The starting design is a 114-residue nanobody that sits across a helix and a neighbouring strand of a Roadblock/LAMTOR2 domain-containing protein from Thermofilum pendens. Every structure and outcome here is computed, and none has been measured.

Target sequence: MSKPLVEIEELTTESVTKLLLSLGAERVAVFSEDWKLLFAHPTEEEGDSLKSIGASLSIFLDESSPWLFLRREERTVVLVKVEGAFIVVEGDIKPSDADLVVLLGRLLVE

Starting nanobody: QVQLQESGGGLVQAGGSLRLSCAASGSVSRIELAGWYRQAPGKQREFVAISSDEWVKYAGSVKGRFTISRDNAKNTVYLQMNSLEPEDTAVYYCNVLIDDNLYWGQGTQVTVSA

Numbering runs sequentially along each chain, without an antibody scheme. On the helix side, the binder's L33, I50, N95, L97 and L102 surround target F60. Along the strand, binder W55 and K57 hydrogen-bond to the target backbone, while binder E32 and D100 form salt bridges with target R72. Each variant is built from the best design so far, called the reference, and compared with it.

Problem: What does L33F in CDR1 do?

Solution: Predicted affinity decreases sharply. Binder L33 rests against target F60 and L70, and with phenylalanine no reliable pose emerges. The larger, stiffer ring may not fit between them.

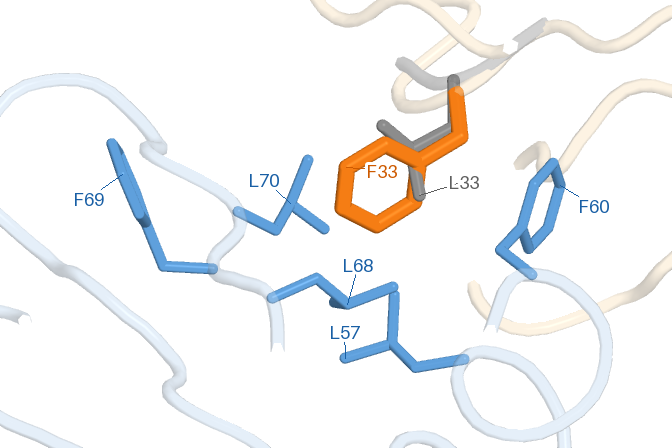
L33F overlaid on the reference pose near target F60 and L70, with the old side chain gray, the new one orange and target residues blue. In every panel, a dashed line is a polar contact in that particular model; the text counts only contacts that most of the models share.

Problem: How does W55I in CDR2 fare?

Solution: It is expected to be a much weaker binder. The tryptophan lies against target L68 and F69 and hydrogen-bonds to the F69 backbone. The variant cannot be placed with confidence, perhaps because isoleucine lacks both the broad ring and its hydrogen-bond donor.

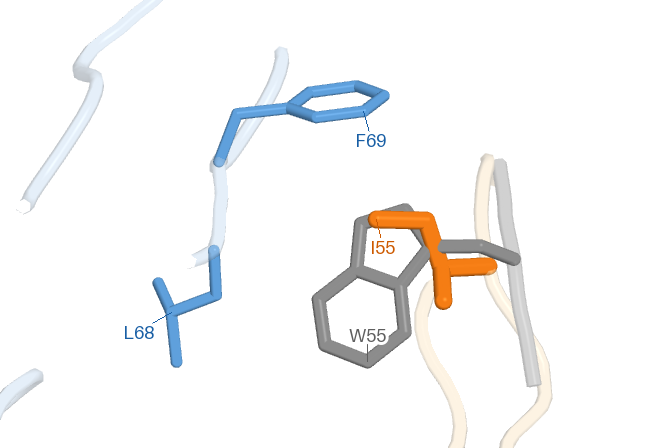
W55I overlaid on the reference pose beside target L68 and F69.

Problem: What happens when R30P, K57L and D100N come together?

Solution: The variant ranks far lower, and its pose is uncertain. Binder R30 has no steady contact to lose, but K57 hydrogen-bonds to target S65 and W67, and binder D100 pairs with target R72. Removing those two charges is a plausible cause, though no single swap can be blamed.

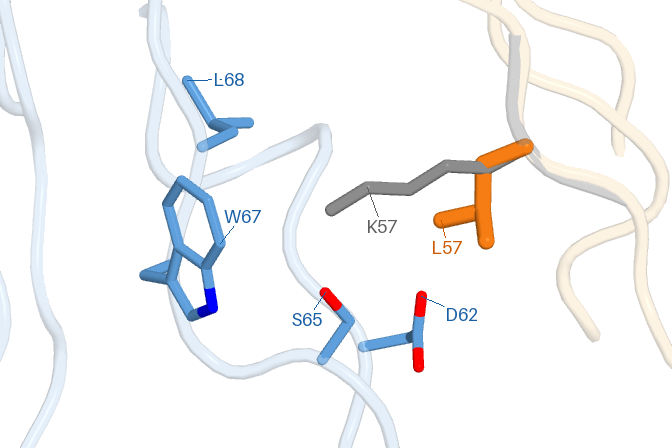
K57L overlaid on the reference pose near target D62, S65, W67 and L68.

Problem: What about D100Q alone, in CDR3?

Solution: This is predicted to impair binding severely. The aspartate touches target I53, bonds through its backbone to target S56 and forms the R72 salt bridge. Neutral glutamine yields no trustworthy pose, suggesting that the charge, the short reach or both matter.

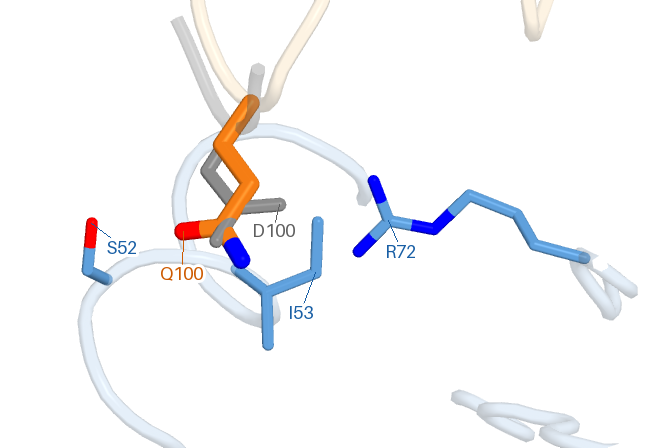
D100Q beside target S52, I53 and R72.

Problem: How does E54D in CDR2 compare?

Solution: It ranks higher and becomes the reference. Glutamate touches target F69 and R71, whereas the shorter aspartate keeps only F69. The contacts do not explain the gain.

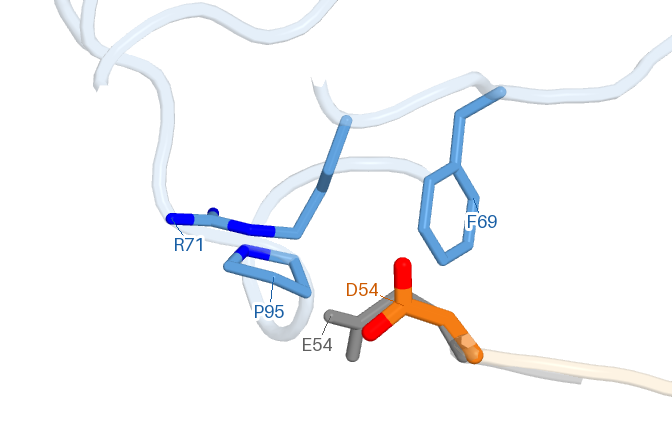
E54D with target F69, R71 and P95.

Problem: What comes of combining D54M, N95I and L102A?

Solution: Predicted affinity increases, and all three swaps carry forward. Binder M54 keeps target F69 and also reaches target R71 and P95. In CDR3, I95 adds target I59 to the asparagine's F60 contact, while A102 largely gives up leucine's contacts with target S56, I59 and F60. Added nonpolar packing may outweigh that loss, but the contributions cannot be separated.

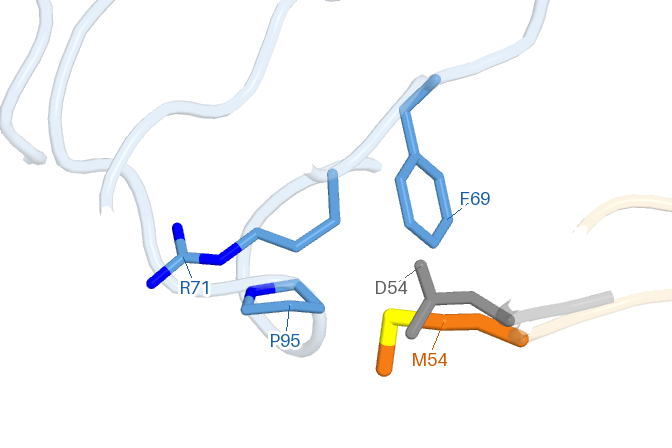
D54M with target F69, R71 and P95.

Problem: Where do L33G, K57Y and I95V take the design?

Solution: Together they are expected to reduce affinity greatly, and no dependable pose remains. Glycine removes the side chain that meets target F60 and L70, tyrosine replaces the lysine bonded to target S65 and W67, and valine trims a residue against target I59 and F60. Any of these could contribute.

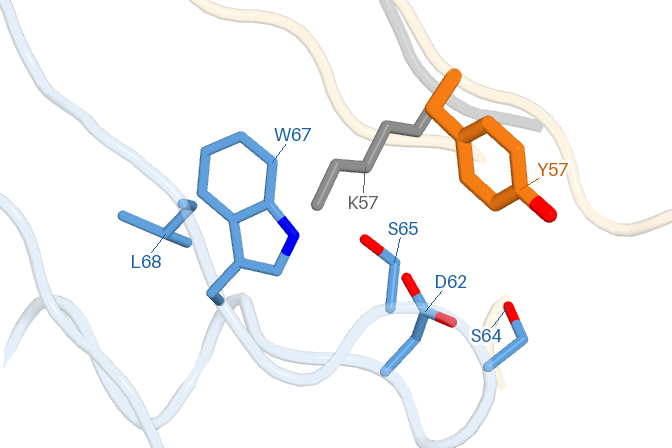
K57Y overlaid on the reference pose near target D62, S65 and W67.

Problem: Does A34S in CDR1 make a difference?

Solution: Predicted affinity is about the same, so the reference stays. Both alanine and serine only graze target F60, apparently leaving the hydroxyl little to do.

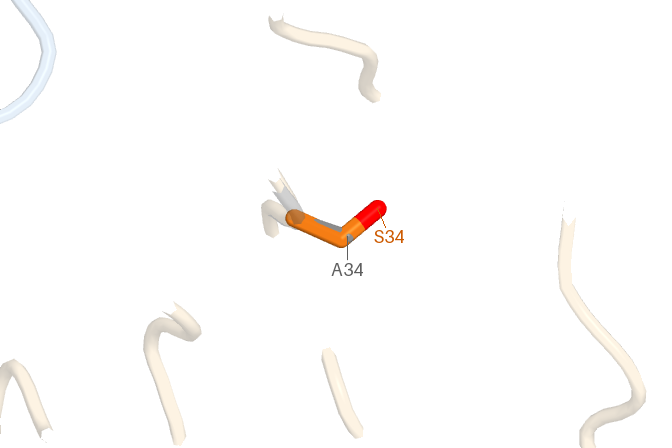
A34S, with no target residue close enough to draw.

Problem: What is the effect of I50A in CDR2?

Solution: The variant is expected to be a stronger binder and is the new reference. Alanine still touches target F60, and binder F47 gains a contact with target L61. A smaller side chain may let the surfaces settle closer together.

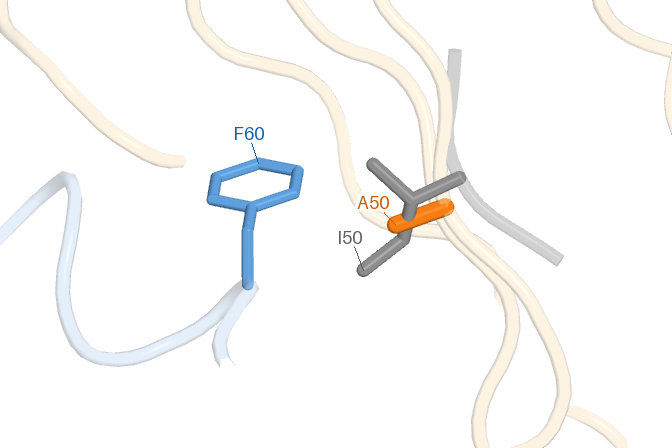
I50A beside target F60.

Problem: How does Y58L in CDR2 turn out?

Solution: It ranks about level and is not kept. Either side chain merely brushes target D62, which suggests a peripheral position.

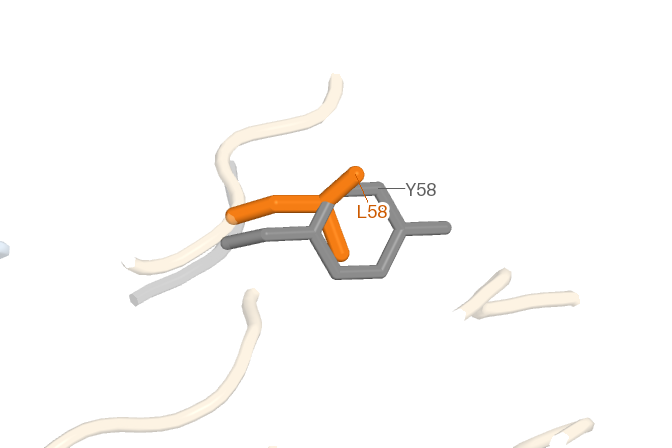
Y58L, with no target residue near enough to show.

Problem: What does K57R change?

Solution: Predicted affinity hardly moves, and lysine stays. Arginine preserves the hydrogen bonds to the backbone of target S65 and W67 and adds packing against S65 and L68. A long, positively charged donor seems to serve in either form.

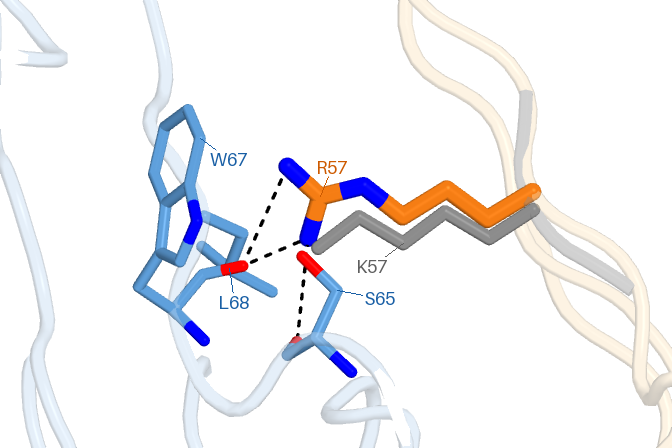
K57R with target S65, W67 and L68.

Problem: And R30S, A34S and K57R together?

Solution: The ranking is essentially unchanged, so none is adopted. Binder position 30 still has no lasting contact, and S34 skims target F60. Binder R57 again keeps the backbone bonds, this time also leaning on target W67.

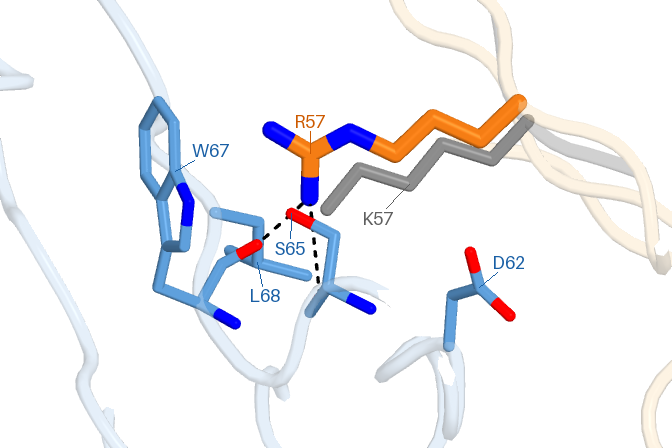
K57R with target D62, S65, W67 and L68.

Problem: What follows from V28I in CDR1?

Solution: It is expected to bind about as well as the reference, which stands. Neither residue makes steady contact with the target.

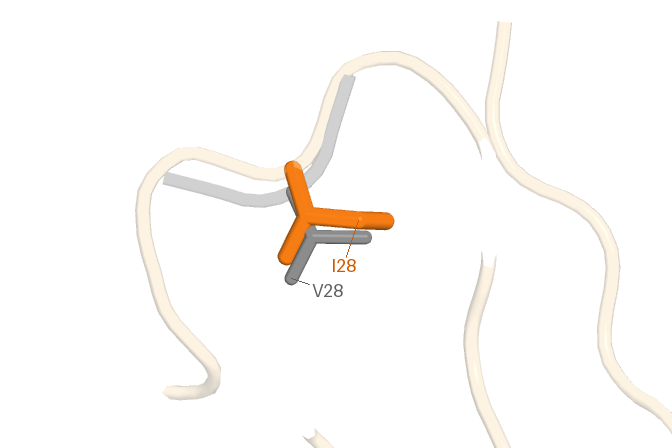
V28I, with no target residue within drawing range.

Problem: How do A34T, W55R and L97Y perform as a set?

Solution: They are predicted to impair binding heavily. Binder Y97 spreads from target F60 onto S56, L57 and L70, while binder T34 still scarcely reaches F60. Binder R55 touches target W67 but loses tryptophan's hold on L68 and F69, including the backbone bond. Binder A50 also leaves target F60, and M54 leaves target R71 and P95. Losing the strand contacts is a likely cause, though this variant does not isolate it.

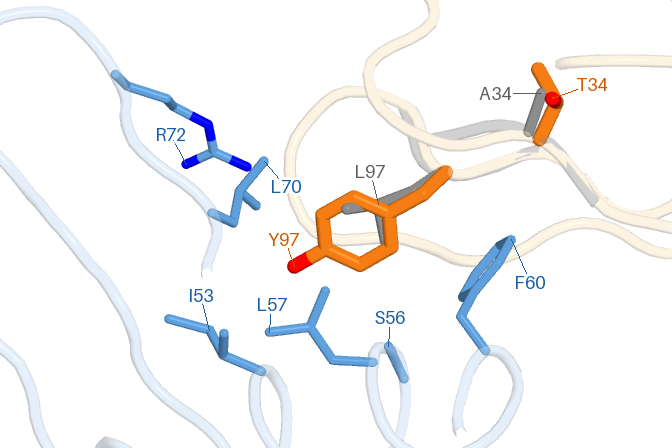
L97Y and A34T near target S56, L57, F60 and L70.

Problem: What does A102T do in CDR3?

Solution: Predicted affinity holds roughly steady, and alanine stays. Where alanine hardly meets the helix, threonine hydrogen-bonds to the backbone of target S56 and rests against I59 and F60. Extra contacts do not always raise a ranking.

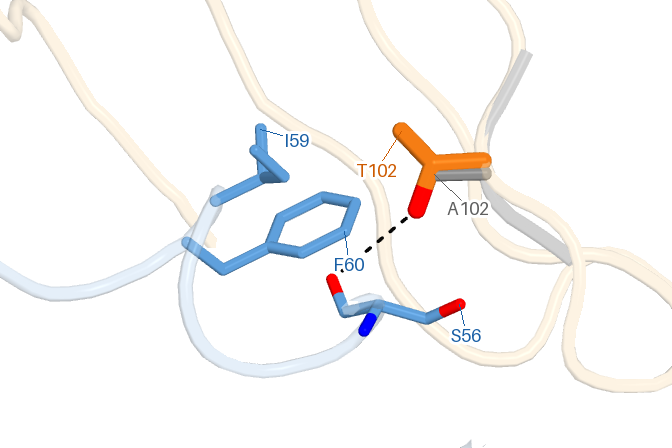
A102T with target S56, I59 and F60.

Problem: How does the design respond to G35V in CDR1?

Solution: It ranks lower. Glycine only just reaches target F60, whereas valine touches target L104 in a different binding pose. The original arrangement may have no room for a branched side chain here.

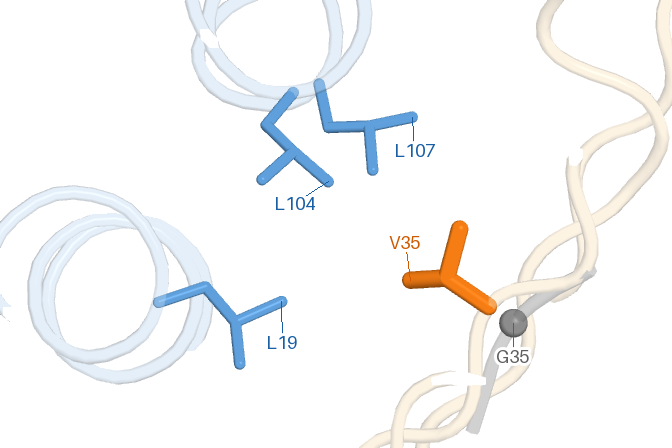
G35V, with the old binder overlaid on the new pose, near target L19, L104 and L107.

Problem: What happens with D99L in CDR3?

Solution: It is expected to leave affinity much as it was, and is not carried forward. The aspartate has no steady contact, while leucine bonds to target R72 through its backbone. Binder A50 loses target F60, so the changes may offset each other.

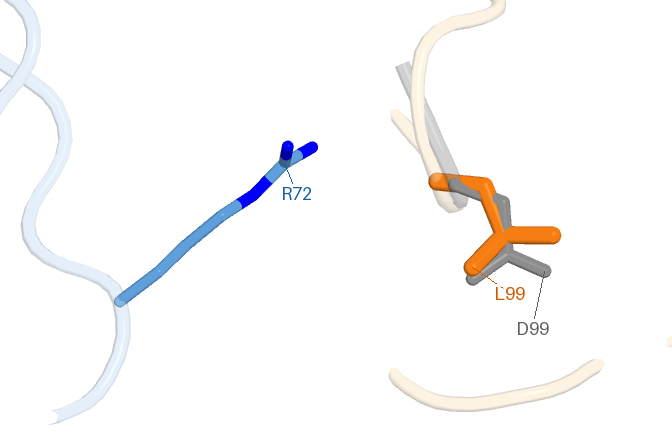
D99L beside target R72.

Problem: What does L97I in CDR3 bring?

Solution: Predicted affinity decreases steeply. Isoleucine keeps target F60 and adds target S56 and L57, and binder K57 and A102 gain hydrogen bonds to target F60 and S56, respectively. However, binder F47 loses target L61 and D62, and binder W55 loses target L68. Branching closer to the backbone may shift the nanobody off those supports.

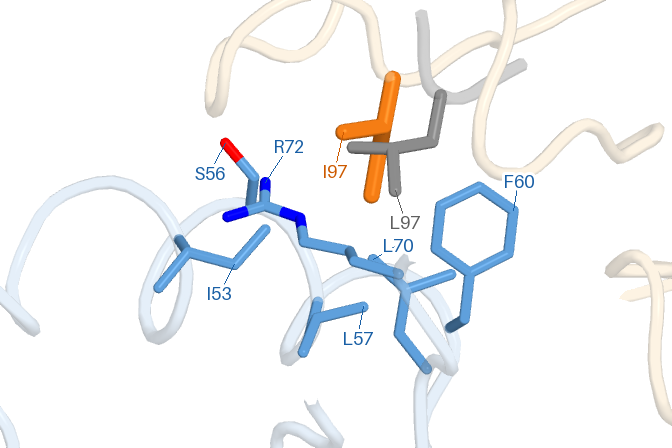
L97I near target S56, L57, F60 and L70.

The best design overall carries I50A, E54M (by way of aspartate), N95I and L102A. It ranks far higher than the start, and its interface is predicted with confidence.

Final sequence: QVQLQESGGGLVQAGGSLRLSCAASGSVSRIELAGWYRQAPGKQREFVAASSDMWVKYAGSVKGRFTISRDNAKNTVYLQMNSLEPEDTAVYYCIVLIDDNAYWGQGTQVTVSA

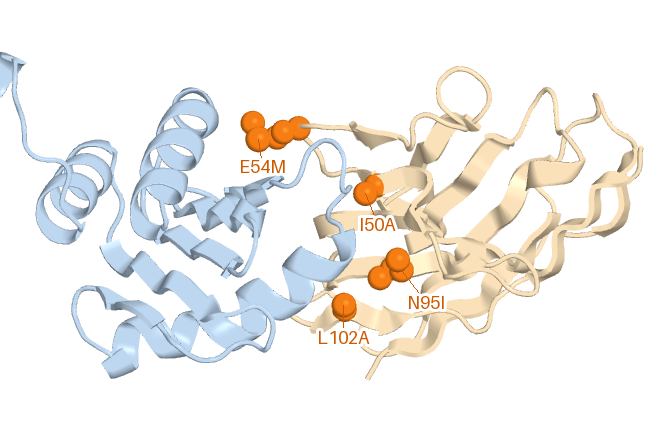
The final complex, with the target pale blue, the binder pale orange and side chains that differ from the start as orange spheres.

Against this target, the predictions favor a closely fitted nonpolar surface around target I59, F60 and L70. On the binder that means leucine at 33 and 97, a small alanine at 50 and glycine at 35, supported by framework residues Y37, F47 and W104. Isoleucine at 95, methionine at 54 and alanine at 102 are favored as a group, with the methionine reaching target F69, R71 and P95. Threonine is also tolerated at 102.

Along the strand, the predictions favor binder W55 against target L68 and F69, and lysine or arginine at 57 to bond with the backbone of target S65 and W67. Binder D100 pairs with target R72, as does E32, which was never varied. The swaps to avoid are phenylalanine at 33, valine at 35, isoleucine at 97, replacement of the tryptophan at 55 and a neutral amide at 100. Several are modest chemical changes, so the modelled interface appears to depend on exact shape as well as side-chain type.